# Fitting a minibinder to an EnvC family protein

The surface we are looking at is a patch of hydrophobic and aromatic side chains on β-strands, rimmed by loops rich in charged residues. It belongs to a murein hydrolase activator EnvC family protein from Thermocrinis sp., and a 94-residue helical minibinder covers it.

Target: MYRKQETPPKLPKEVPKPKEPTREPEVRPPTVEVPKVPMPVKGVPTRSHRGYFIKSSCAEFFRAIERGKVLYAGDDLKGYGWVVMVEQEDGYITVYTRAERVFVKKGESVKKGQVLGKVGKQGQDCGIGFELRLKDGSPINFELVKE

Starting binder: QEEEEEEEEELEEQLIAIMRRLMNDDNPENARQRKIIFRILLDILAEDNGVDFESFLNNNPGMKEFYRRFKRQLEEEEREEEEEERRRRRRRRQ

The binder's second helix lies across the patch, while its first helix reaches the rim. All structures and outcomes here come from computation, with no experiment behind them. Each design edits the parent sequence, meaning the best so far, and is compared with it. Edited residues are always the binder's, and the partners they touch are the target's.

## 1. E10D, Q33L, L41G and E47A

Q33 hydrogen-bonds to target E87 and touches L71, L41 rests against Y72, L77 and M85, and E47 pairs with R50 beside H49. E10 has no steady partner. The modelled interaction gets much weaker, and no reliable pose emerges. Removing hydrophobic bulk and polar links together may be too much, but we cannot separate the edits.

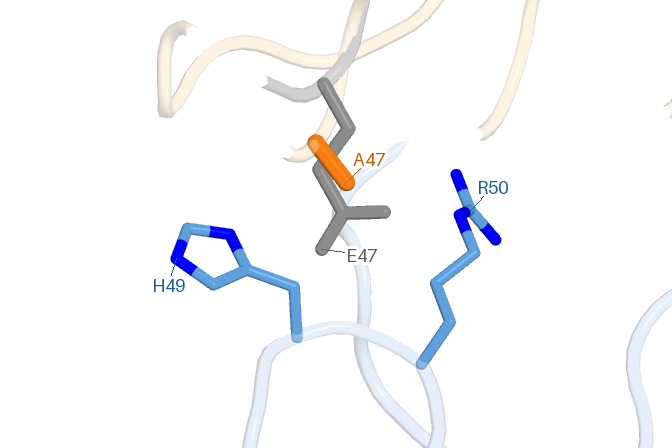
E47A near target H49 and R50, with the old side chain gray, the new one orange and target residues blue. These views use one predicted model apiece and draw its polar contacts as dashes; only those that persist from model to model count as bonds in the text.

## 2. A17G and D48R

A17 makes no steady contact, while D48 touches target Y80 and forms a salt bridge with R98. The modelled interaction holds level, so the parent stays. R48 keeps Y80 and hydrogen-bonds to the K78 backbone, perhaps compensating for the lost bridge.

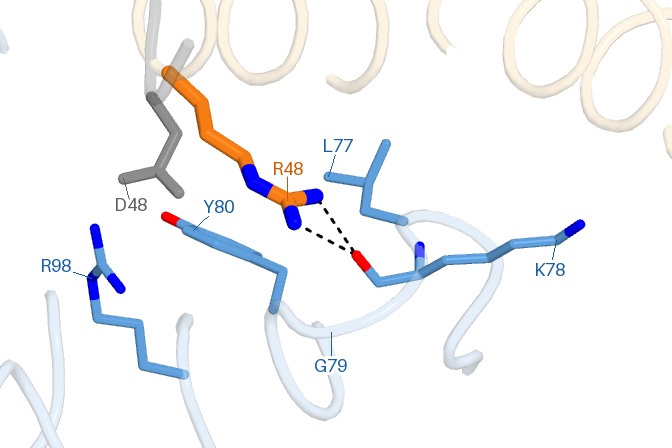
D48R with target K78, Y80 and R98.

## 3. Q14W, Q33Y, I36Q and E47S

Q14 hydrogen-bonds to the target's K78 backbone, Q33 meets L71 and E87, I36 touches D136, and E47 pairs with R50. This time the modelled interaction is far weaker. Y33 keeps its partners and Q36 gains I93 and the K135 backbone. However, W14 loses the backbone bond and S47 trades a salt bridge for a hydrogen bond, either of which could be costly.

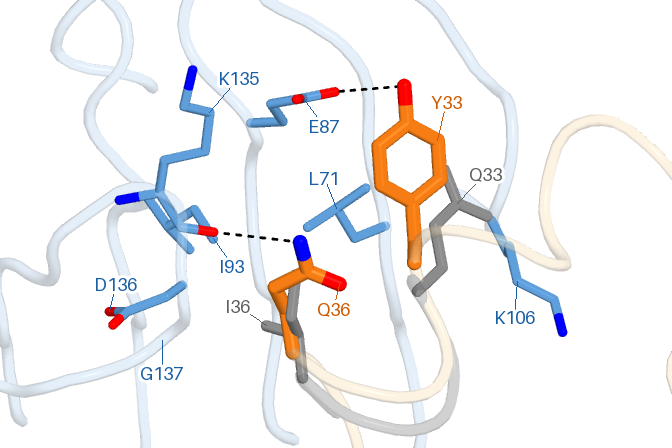
I36Q and Q33Y near target L71, E87, I93, K135 and D136.

## 4. I36Y and L41Q

I36 sits against target D136, and L41 against Y72, L77 and M85. The modelled interaction weakens sharply. Y36 adds L71, I93 and K135, but Q41 retains only L77. A polar amide probably suits this hydrophobic spot poorly, and the tyrosine may also crowd the helix.

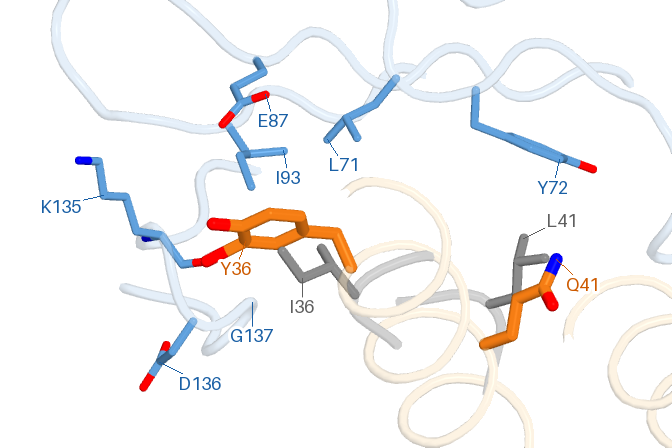
I36Y and L41Q near target L71, Y72, I93, K135 and D136.

## 5. N27F, P28K, I36A and R89G

Of these residues, only I36 steadily touches the target, at D136. The modelled interaction gets stronger, and this design becomes the parent sequence. A36 still reaches D136, the other new residues have no steady partners, and binder D25 loses its bridge to target K106. The contacts don't explain the gain, though a smaller side chain or a loop freed of proline might help the helix settle.

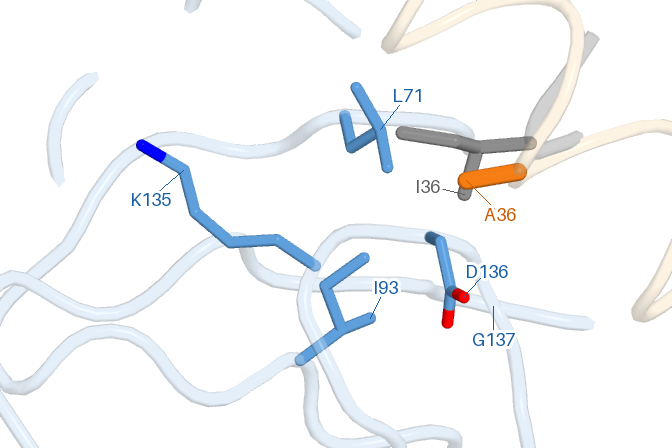
I36A with target L71, I93, K135 and D136.

## 6. E10D and R21D

In this parent, E10 forms a salt bridge with target K78, and R21 forms one with D76. We see essentially no change in the modelled interaction, and keep the parent. D10 preserves its bridge, while D21 puts negative charge beside D76. That exposed pairing apparently contributes little.

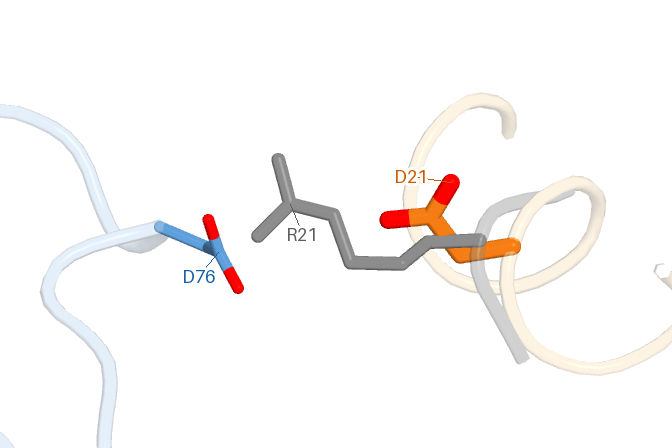
R21D beside target D76.

## 7. Q14L, E29Q, R32L and L41V

Q14 bonds to the target's K78 backbone, E29 pairs with K106, R32 grazes K135, and L41 contacts Y72, L77 and M85. The result is a much weaker modelled interaction. L14 and L32 find new packing, and Q29 bonds to the L71 backbone, but V41 only brushes L77 and M85. Valine may be too short, although the polar links lost at 14 and 29 could also matter.

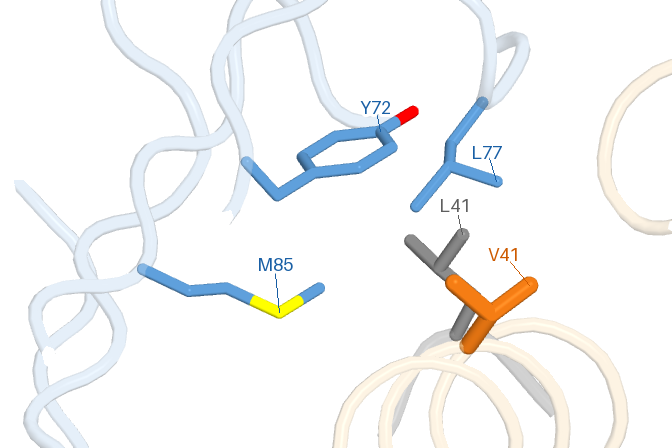
L41V facing target Y72, L77 and M85.

## 8. E10Y, D26E, R32D and R39S

E10 pairs with target K78, D26 and R32 skim K106 and K135 respectively, and R39 lies against G137 near R133. The modelled interaction gets weaker. Y10 swaps the salt bridge for a backbone hydrogen bond and E26 leans on K106, but D32 loses contact and S39 hardly reaches G137. Reduced coverage of that target loop is one possible cause.

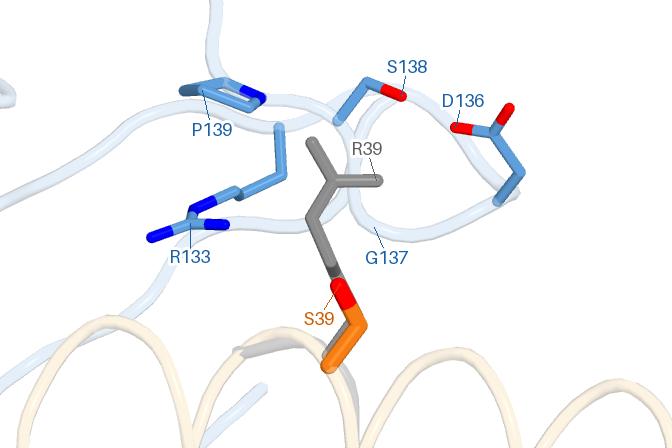
R39S near target R133 and the loop from D136 to P139.

## 9. R21K and Q33N

R21 pairs with target D76, while Q33 touches L71 and hydrogen-bonds to E87. The modelled interaction strengthens, giving us a new parent sequence. K21 keeps the bridge, and N33 keeps L71 but lets go of E87. Elsewhere, the backbone of binder F27 and K28 bonds to target K106, and binder I44 reaches V83. The pair may allow better seating, though neither edit can take sole credit.

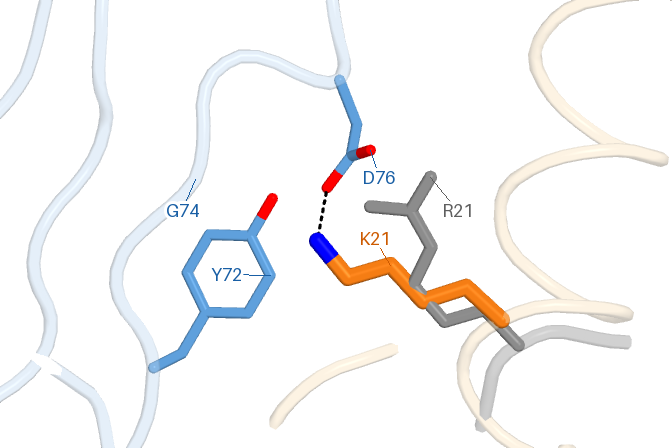
R21K with target Y72, G74 and D76.

## 10. L41M and D48R

L41 now contacts target Y72 and M85, and D48 meets Y80 and R98. Here the modelled interaction weakens. M41 adds L77 and R48 exchanges R98 for the K78 backbone, while binder I44 loses V83. Since D48R was tolerated in design 2, methionine is the likelier cause, perhaps through a poorer fit.

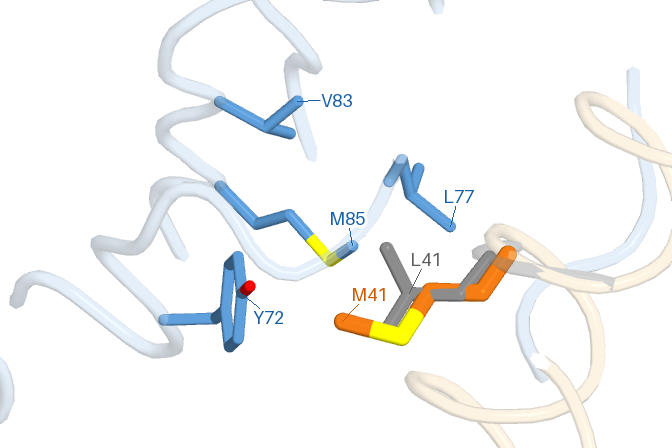
L41M among target Y72, L77, V83 and M85.

## 11. I44L and N49Y

I44 nestles against target L77, Y80 and V83, whereas N49 has no steady partner. The modelled interaction stays about the same, and so does our choice of parent. L44 keeps those contacts and adds T97, and Y49 finds no partner. This hollow seems to accept either hydrophobic isomer.

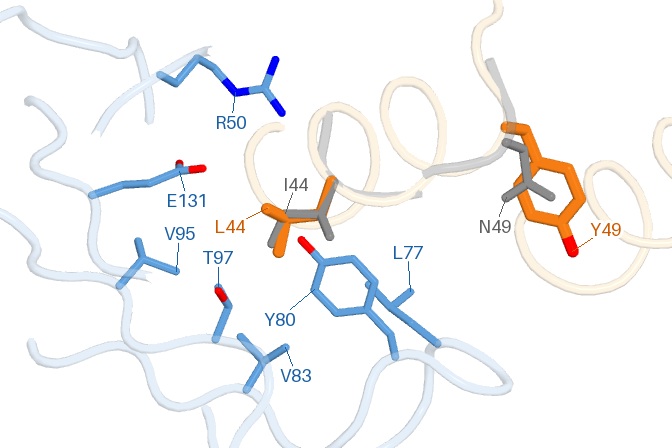
I44L and N49Y, with target L77, Y80, V83 and T97.

## 12. N33Y, A36S, D48Q and E80R

N33 touches target L71, A36 touches D136, and D48 meets Y80 and R98. Binder E80 has no steady contact. A weaker modelled interaction follows. Y33 bonds to E87, S36 to the K135 backbone, and Q48 to the K78 backbone in place of R98. Meanwhile the binder loop loses its backbone bonds to target K106, which may outweigh those additions.

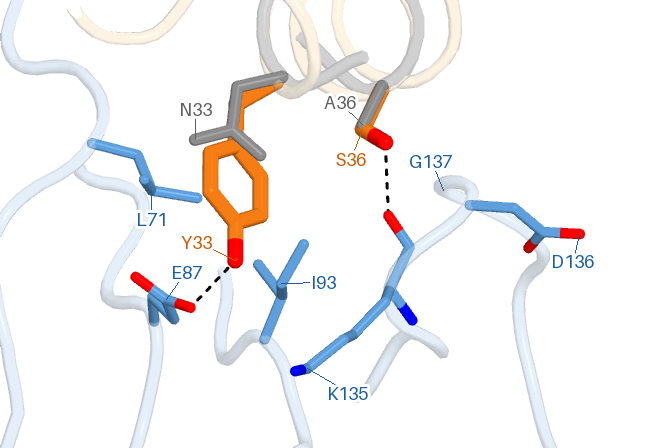
A36S and N33Y near target L71, E87, K135 and D136.

## 13. K28M, N33L, I37K and D43R

K28's backbone bonds to target K106, N33 touches L71, I37 covers L71, Y72 and M85, and D43 pairs with R133 beside R50. The modelled interaction becomes far weaker. M28 loses contact and L33 shifts to E87. K37 gives up Y72 and M85 and approaches K106, while R43 scarcely reaches R133. Lost hydrophobic packing and repulsion between positive charges probably combine.

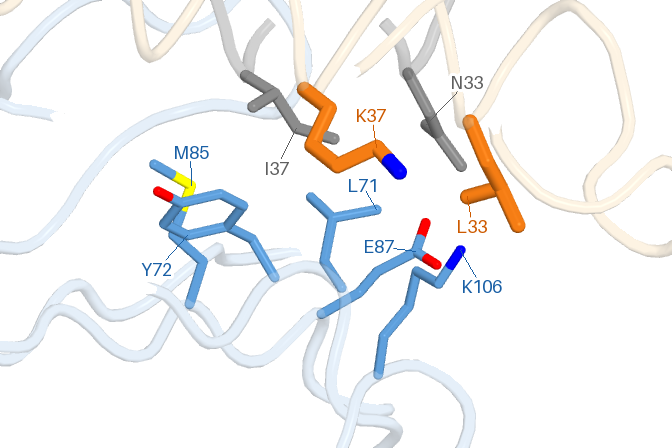
I37K and N33L with target L71, Y72, M85, E87 and K106.

## 14. A17G and D48R

We meet this pair again on the current parent, where A17 has no steady partner and D48 contacts target Y80 and R98. The modelled interaction is practically unchanged, and the edits are not kept. R48 again holds Y80 and the K78 backbone, supporting the suspicion about methionine in design 10.

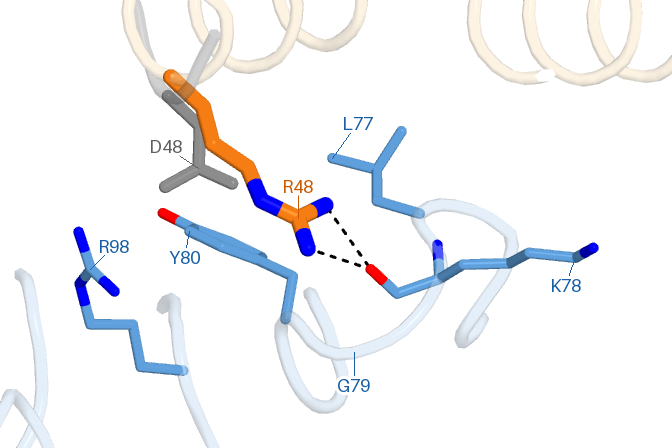
D48R beside target K78, Y80 and R98.

## 15. M23A and L41F

M23 makes no steady target contact, and L41 lies against Y72 and M85. The modelled interaction loses a great deal of strength. F41 keeps both partners and adds L77, but binder I37 loses Y72 and K28 loses K106. The ring may displace its neighbours, though an effect of A23 on the binder's fold remains possible.

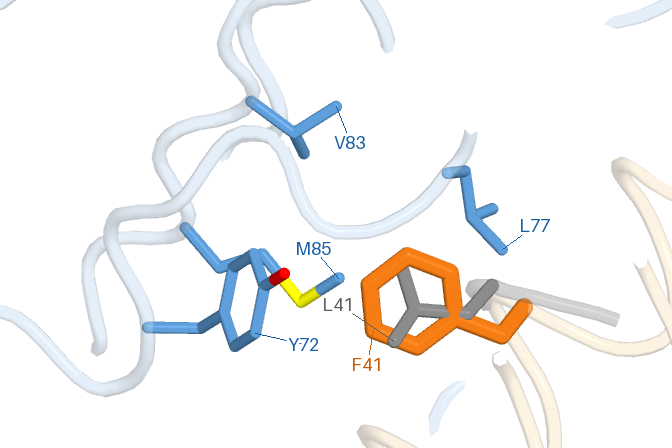
L41F against target Y72, L77, V83 and M85.

## 16. Q14R and A36L

Q14 touches target K78 and bonds to its backbone, and A36 touches D136. The modelled interaction comes out weaker. R14 keeps only the hydrogen bond. L36 adds L71 and I93, yet binder I40 loses G137. As in designs 3 and 4, extra contacts at 36 accompany a loss, hinting that bulk is unhelpful there.

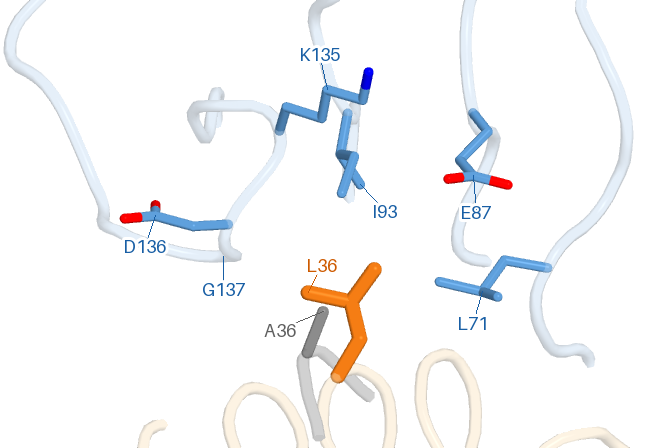
A36L with target L71, I93 and D136.

## 17. K21P and I44S

K21 pairs with target D76, and I44 contacts L77, Y80 and V83. The modelled interaction gets weaker. P21 loses its partner, while S44 keeps Y80 and bonds to R50 but abandons L77 and V83. Because design 6 tolerated losing the D76 bridge, lost hydrophobic packing or a helix distorted by proline seems the likelier cause.

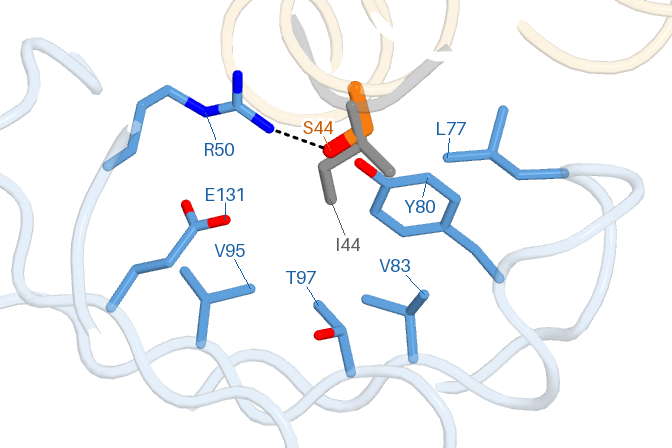
I44S near target R50, L77, Y80 and V83.

## 18. R92P and R93Y

Both arginines sit at the end of the binder's fourth helix, without steady target contacts. The modelled interaction is about as strong as before, and the parent stands. P92 and Y93 find no partners either, presumably being too far away.

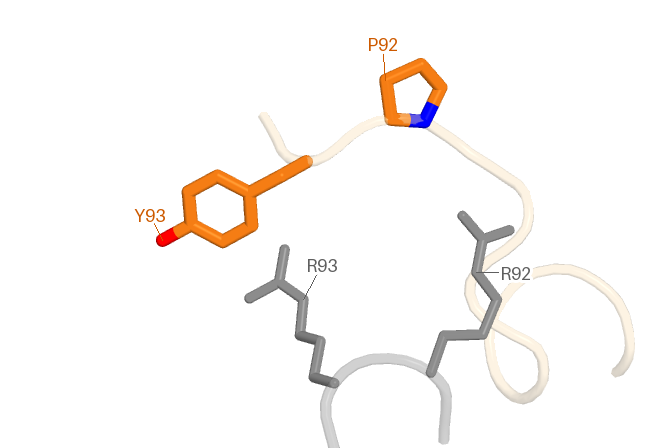
R92P and R93Y, with the old binder laid onto the new pose and no target residue close enough to draw.

## What this target wants

The best design overall is design 9, carrying R21K, N27F, P28K, Q33N, I36A and R89G. Its modelled interaction is much stronger than the starting binder's, with a confidently predicted interface.

Final binder: QEEEEEEEEELEEQLIAIMRKLMNDDFKENARNRKAIFRILLDILAEDNGVDFESFLNNNPGMKEFYRRFKRQLEEEEREEEEEERRRGRRRRQ

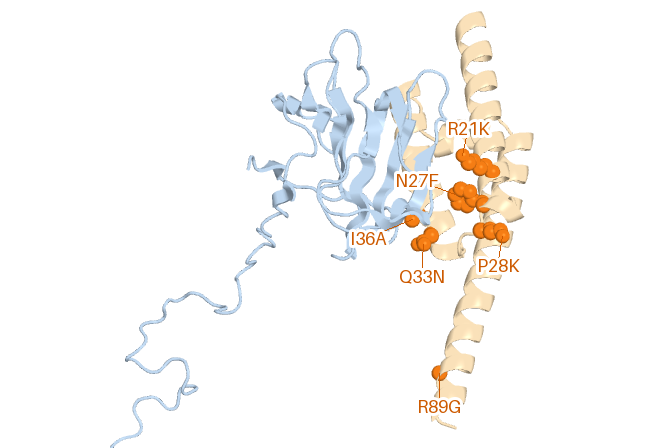
The final complex, with the target pale blue, the binder pale orange and side chains that differ from the start as orange spheres.

The predictions favor a hydrophobic stripe on the second helix: binder I37, I40, L41, I44 and L45, covering target L71, Y72, L77, Y80, V83, M85 and V95. Leucine also serves at 44, while 40 and 45 were never varied. Every design replacing L41 fared worse, though always alongside other edits. The favored designs have alanine at 36, and the best has a compact asparagine at 33.

Around the rim, the predictions favor keeping binder D43 and E47 acidic opposite target R133 and R50, Q14 at the K78 backbone, R39 along the G137 loop, and binder residues 27 to 29 against target K106. Charge seems more negotiable at 21 and 48. What they disfavor is polar or charged side chains in the hydrophobic stripe, resizing position 41, and adding bulk at 33 or 36 merely to gain contacts.